# Editing a minibinder against a DUF1492 domain-containing protein

The starting design is a 94-residue helical minibinder that rests its first two helices against a DUF1492 domain-containing protein.

Target sequence: MTADEYLGQYRLIEAEIKQREKLINRMRREIFSGPTDNVIANIDGAIRGGNSNYWDDRSLEQYKDELGKQEKKVKAYRKFQMDVIKQIDSMESRIDRVILYSKYIDGLTWEEVAKETGYSFGYARGYLKSVALNHFFIKYNKQFYKINSK

Starting binder: GKKSPKEKKEDKEELKALKKQFRANLNYIYEDFEDLKKKSKDGKISEKDYEKELKYIRLNKEDTAKAFPKYKKQLKKDLNKMEKKMEKVRKKND

Folding the sequences together gives this model.
Amino acid sequence: MTADEYLGQYRLIEAEIKQREKLINRMRREIFSGPTDNVIANIDGAIRGGNSNYWDDRSLEQYKDELGKQEKKVKAYRKFQMDVIKQIDSMESRIDRVILYSKYIDGLTWEEVAKETGYSFGYARGYLKSVALNHFFIKYNKQFYKINSK
Amino acid sequence: GKKSPKEKKEDKEELKALKKQFRANLNYIYEDFEDLKKKSKDGKISEKDYEKELKYIRLNKEDTAKAFPKYKKQLKKDLNKMEKKMEKVRKKND
Repeated sequence: MTADEYLGQYRLIEAEIKQREKLINRMRREIFSGPTDNVIANIDGAIRGGNSNYWDDRSLEQYKDELGKQEKKVKAYRKFQMDVIKQIDSMESRIDRVILYSKYIDGLTWEEVAKETGYSFGYARGYLKSVALNHFFIKYNKQFYKINSK
Repeated sequence: GKKSPKEKKEDKEELKALKKQFRANLNYIYEDFEDLKKKSKDGKISEKDYEKELKYIRLNKEDTAKAFPKYKKQLKKDLNKMEKKMEKVRKKND
């Protein structure tokens, strides 16, 4: 796994984190409010239970289990993102930190990275990119992992 | 056999990653040479800017050799060949 492949995962998972957080919030609301069921077919004569149990116990437990799985996935994704930020912050070179943060955390184009650093596009993409990625690889390659491999 | 199967697999993956990173960096250097060659051929770069860009490519070569000492000789051979091609193109445009 190259440094570009490892660092590139940061932004690839960002949209998935947002989608899963929305799902988690919806699931939490449904656990409090009860499920929206389509059992209306028998409603005309069936409204007589004094029980306010809107969840079957097995269904609620399965839903809580699924919520827990979603929370665990988001936690792992957030840990990966934090690991990347800490690794970049620990690099000795200021320009390496700026280049990698701008490209892989902020998602800037190489033209925008060049403008932010005050260098030409060819210098930033061709030289500064290579140097920063090589320094990152040398320091952290043994800590690289794929975020979605179980 | 001094190493476990797990340790041998980890060593093989580490070497594979190192080779892949070196190849990626070598491709960046080739792309920069090709871009510079095209600018020179098209007359879209001053002689001063050409020498600056070539200096940056050579600095990248030096840093790459430090990062990947196993590939230092291959890197020097490949890039000297590319530099000679660049000089031939530049002389034809003069």

All structures and binding effects described here are computed predictions, not measurements.

The site is mostly helical, combining the target's N-terminus with residues 120–142. On binder helix 1, Q21 and N25 make central hydrogen bonds, flanked by salt bridges from E14, K20 and D35. Helix 2 covers target Y123, Y127 and V131, and the following loop reaches target N134 and F137.

## Round 1

Q: What does D35N/F68H do?

A: It is predicted to destabilize the complex. Binder D35 forms a salt bridge with target R125, while F68, in the loop, lies against target N134 and F137. The variant cannot be placed reliably, so either the lost charge or the more polar ring could be responsible.

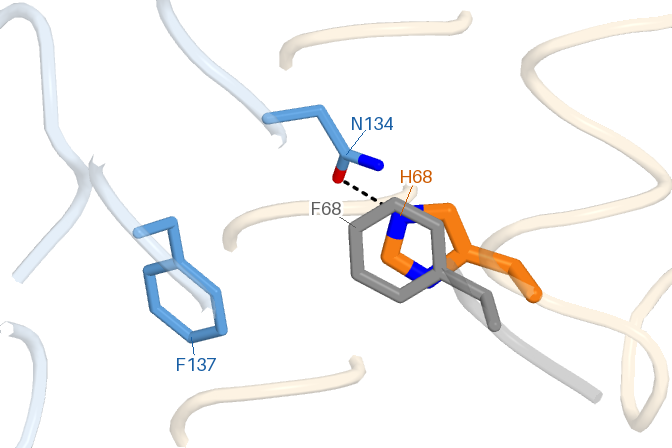
F68H beside target N134 and F137, with the old side chain gray, the new one orange and target residues blue. In every panel, a dashed line is a polar contact in that particular model; a bond that most other predictions lack is treated as absent in the text.

## Round 2

Q: How does Q21N/D63K fare?

A: The pair is predicted to be strongly deleterious. Binder Q21 hydrogen-bonds to target N134 and the A3 backbone; D63, on helix 2, bonds to target Y127. Asparagine shortens the reach and lysine reverses the charge, but no dependable pose emerges, and their effects cannot be separated.

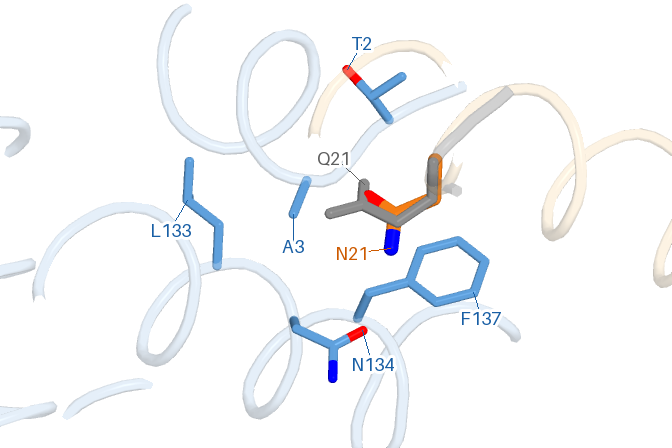
Q21N among target A3, N134 and F137.

## Round 3

Q: What happens with D32K?

A: A large destabilization is predicted. Binder D32, on helix 1, only grazes target G126, and the variant's placement is uncertain. So slight a contact does not explain the loss.

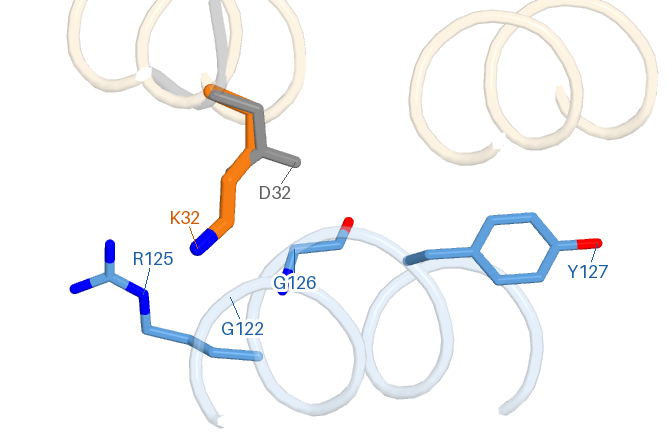
D32K laid onto the earlier pose, near target R125 and G126.

## Round 4

Q: And A17L/D32K together?

A: This is also predicted to be strongly deleterious, with no reliable pose. Binder A17, on helix 1, sits against target F137, where leucine might crowd. However, D32K alone already does comparable harm, leaving leucine's effect unknown.

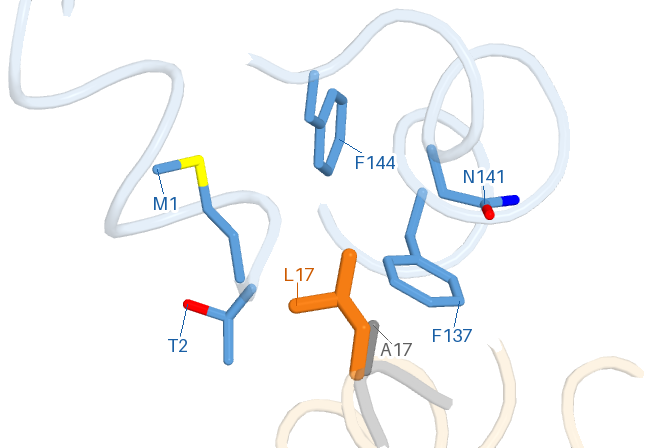
A17L laid onto the earlier pose, near target T2 and F137.

## Round 5

Q: What comes of Q21D?

A: It is predicted to destabilize the complex greatly. The variant has no trustworthy placement, but aspartate is shorter than glutamine and lacks its hydrogen-bond donor, so it probably cannot link target A3 and N134. The starting design remains the running best.

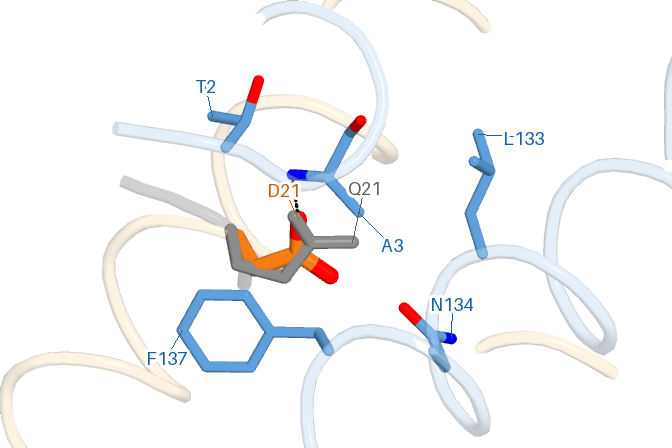
Q21D among target A3, N134 and F137.

## Round 6

Q: How does A67V affect the design?

A: It is predicted to stabilize the complex and joins the running best. On binder helix 2, alanine scarcely reaches target N134 and I138, whereas valine rests against both. Its two extra methyl groups plausibly fill a gap beside the nonpolar isoleucine.

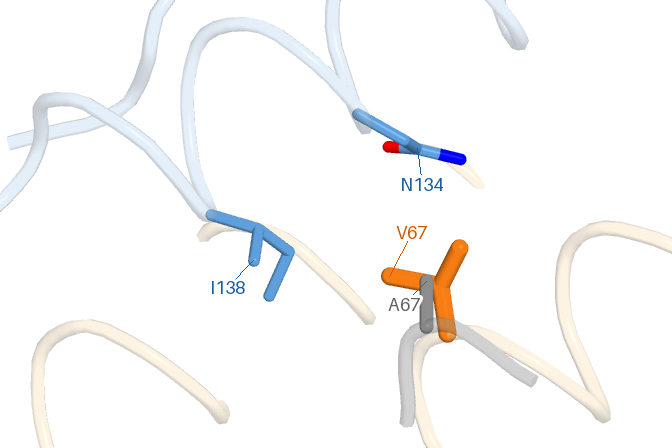
A67V beside target N134 and I138.

## Round 7

Q: What about D63F?

A: The edit is predicted to be beneficial and is kept. In the running best, binder D63 contacts target V131; phenylalanine spreads across target S130, V131, N134 and H135. That broader coverage seems to outweigh binder V67 losing its contact with target N134.

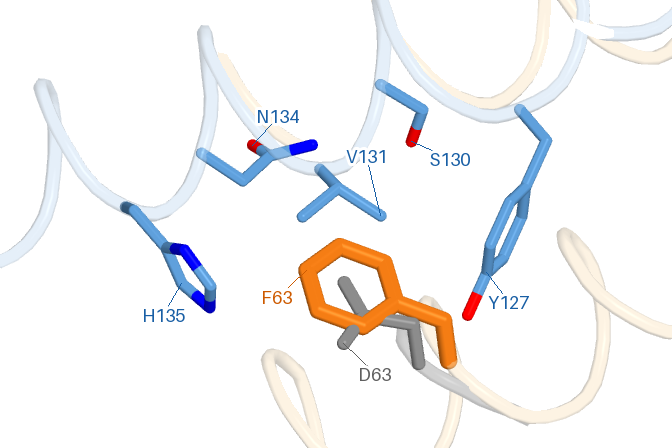
D63F with target S130, V131, N134 and H135.

## Round 8

Q: What is the effect of L59N/N60E?

A: The pair is predicted to be deleterious. On binder helix 2, N59 still touches target Y127, though with a more polar side chain. E60 stays against target G126 and S130 but loses N60's hydrogen bonds to both. Either change could be costly, even as binder V67 regains contact with target N134.

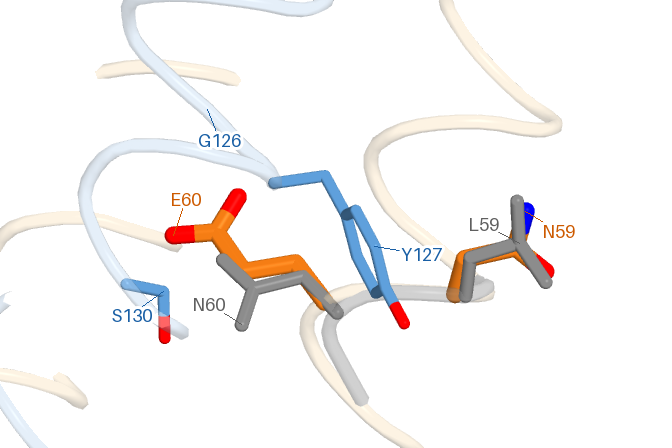
L59N/N60E beside target G126, Y127 and S130.

## Round 9

Q: How does D32L/V67R compare?

A: Severe destabilization is predicted. In the running best, binder D32 forms a salt bridge with target R125, and V67 meets target I138. Leucine cannot keep that bridge, and arginine brings bulk and charge to a nonpolar contact. With both changed and no credible pose, the cause is unresolved.

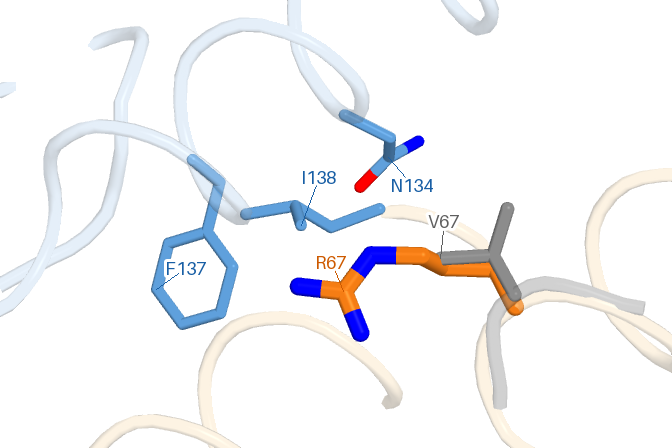
V67R laid onto the earlier pose, near target N134, F137 and I138.

## Round 10

Q: What does D78E do?

A: It is predicted to be neutral and is not kept. Neither acidic side chain makes lasting target contact from binder helix 3, which fits the lack of effect.

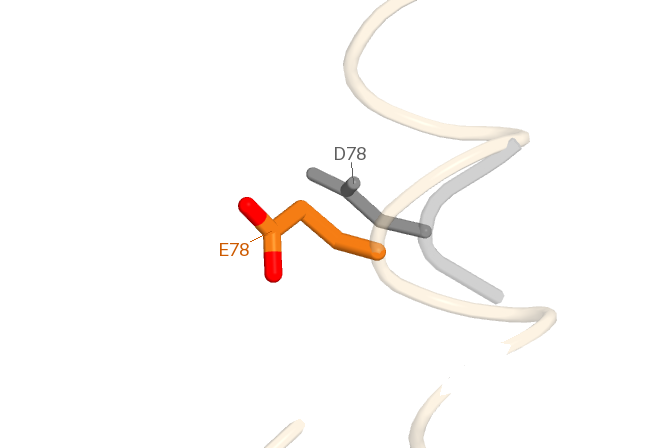
D78E, with no target residue close enough to draw.

## Round 11

Q: How does D32K fare on the present running best?

A: Here it is predicted to be neutral, and D32 stays. The salt bridge to target R125 gives way to neighboring positive charges, but binder Y28 gains contact with R125 and a hydrogen bond to its backbone, perhaps compensating. The contrast with round 3 suggests that binder F63 and V67 make the interface more tolerant.

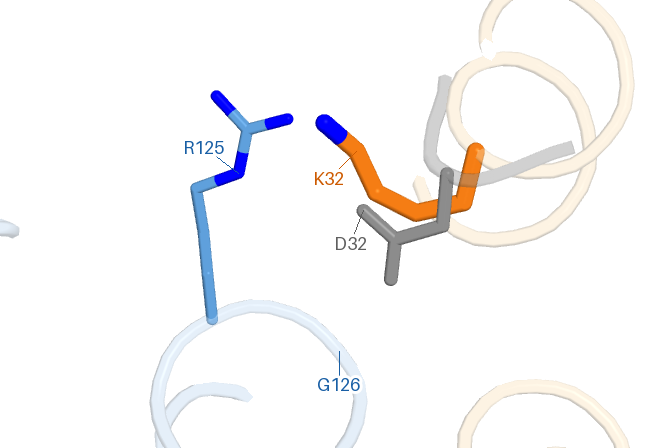
D32K beside target R125 and G126.

## Round 12

Q: What follows from K20H?

A: Predicted stability is about unchanged, and the edit is dropped. On binder helix 1, histidine retains lysine's contact with target T2 but loses the salt bridge to target E5, suggesting that this bridge contributes little.

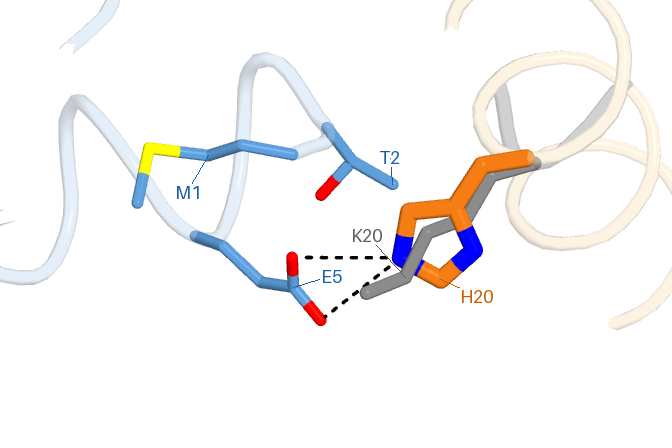
K20H beside target M1, T2 and E5.

## Round 13

Q: What about L59T?

A: It is predicted to destabilize the complex. Both side chains touch target Y127, but the smaller, more polar threonine probably covers the aromatic ring less well. That reading also fits asparagine in round 8.

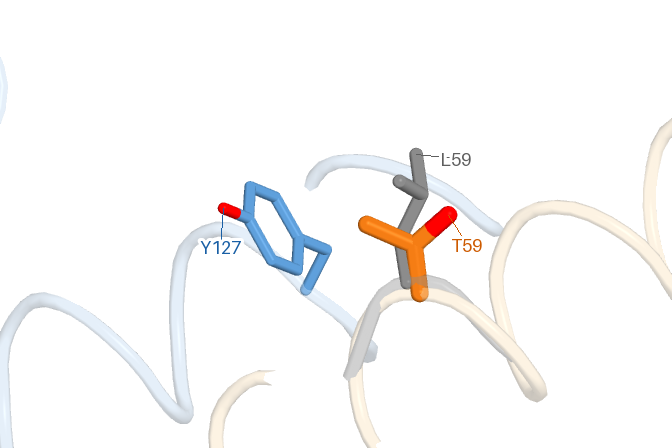
L59T beside target Y127.

## Round 14

Q: What happens with N25L?

A: The edit is predicted to be strongly deleterious. Binder N25 hydrogen-bonds to target S130 and N134; leucine merely lies against them, and binder F68 loses contact with target N134. Covering these polar groups without offering a partner is the likely cost.

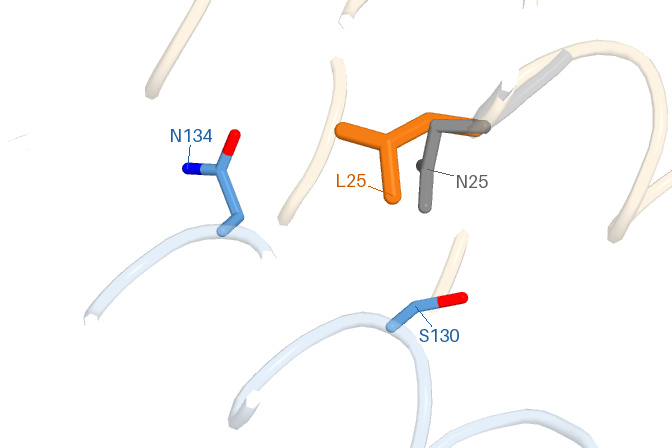
N25L beside target S130 and N134.

## Round 15

Q: How does K52E fare?

A: A neutral effect is predicted, so K52 stays. Neither residue steadily contacts the target from this part of binder helix 2. Binder K39 comes near the similarly charged target R125, with no evident penalty.

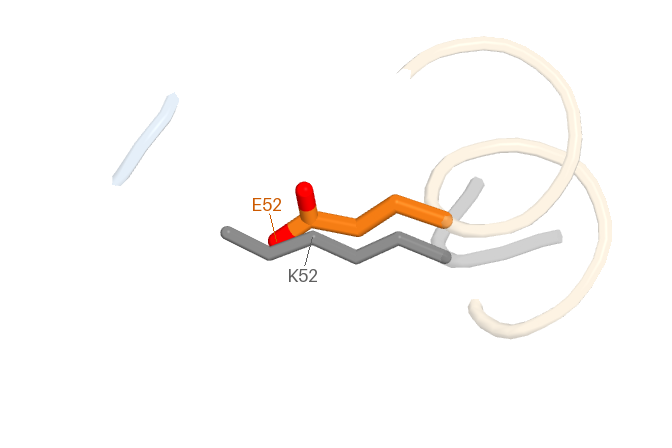
K52E, with no target residue close enough to draw.

## Round 16

Q: What is the effect of Q21A?

A: It is predicted to destabilize the complex severely. Binder Q21 touches target T2 and F137 while bonding to target A3 and N134. Alanine has neither the reach nor the amide, and no reliable pose results. Together with Q21D, this suggests that glutamine anchors the interface.

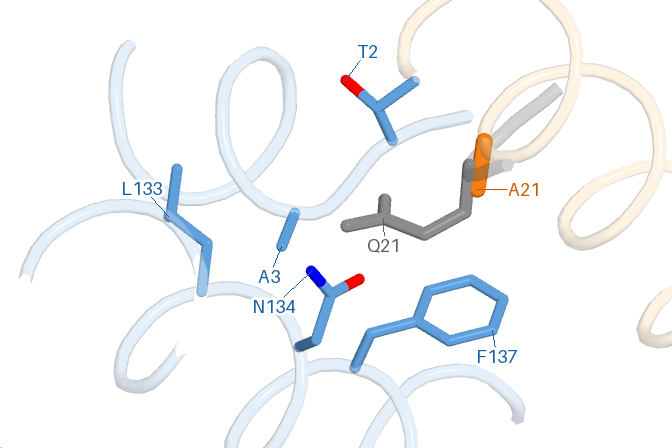
Q21A laid onto the earlier pose, near target T2, A3, N134 and F137.

## Round 17

Q: What comes of E14S/F68L?

A: The pair is predicted to be highly deleterious. Binder position 14 only brushes target K142 before and after, while leucine largely gives up F68's contact with target N134. Losing the ring is the likelier cause, though neither edit is tested alone.

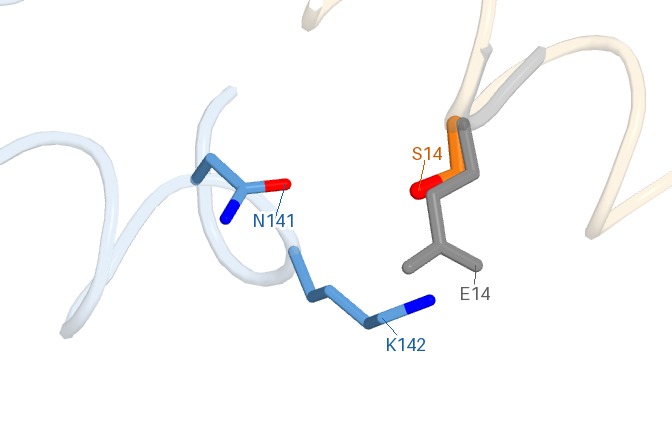
E14S near target N141 and K142.

## Round 18

Q: What does N25S/T64V do?

A: It is predicted to stabilize the complex, and both edits are kept. Binder S25 loses the hydrogen bond to target S130 but, unlike leucine, preserves one to target N134. On binder helix 2, position 64 only skims target S130 either way, while N60 gains contact with target Y127. The helices may settle more snugly, but neither edit can be credited alone.

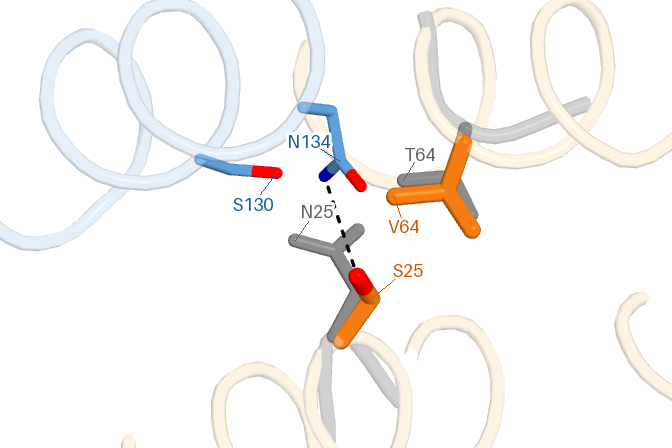
N25S/T64V beside target S130 and N134.

## The resulting design

The overall best carries N25S/D63F/T64V/A67V and is predicted to form a far more stable complex than the start, with a confidently modelled interface.

Final binder: GKKSPKEKKEDKEELKALKKQFRASLNYIYEDFEDLKKKSKDGKISEKDYEKELKYIRLNKEFVAKVFPKYKKQLKKDLNKMEKKMEKVRKKND

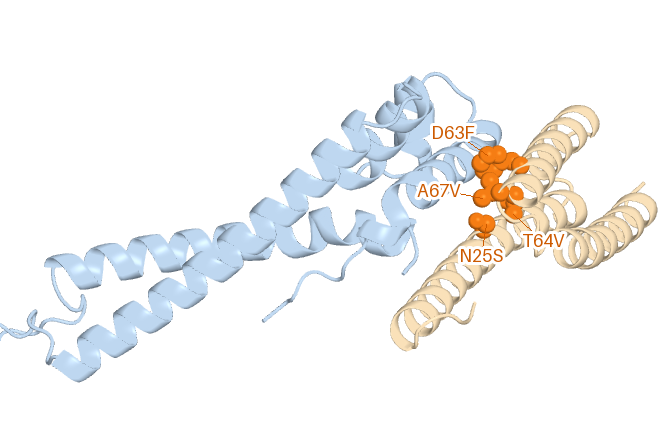
The final complex, with the target pale blue, the binder pale orange and side chains that differ from the start as orange spheres.

## What this target wants

The predictions favor a polar center on the binder: glutamine at 21 to link target A3 and N134, a small hydrogen-bonding residue at 25 for target N134, and probably asparagine at 60 for target G126 and S130. Around it they favor nonpolar side chains: leucine at 59 on target Y127, phenylalanine at 63 over target V131 and H135, valine at 67 beside target I138, and probably phenylalanine at 68.

Acidic residues at binder 32 and 35 complement target R125, although the need for D32 depends on the rest of the interface. Binder positions 20, 52 and 78 tolerate the edits tried. The predictions argue against shortening Q21, putting leucine at 25, or making 59 small and polar.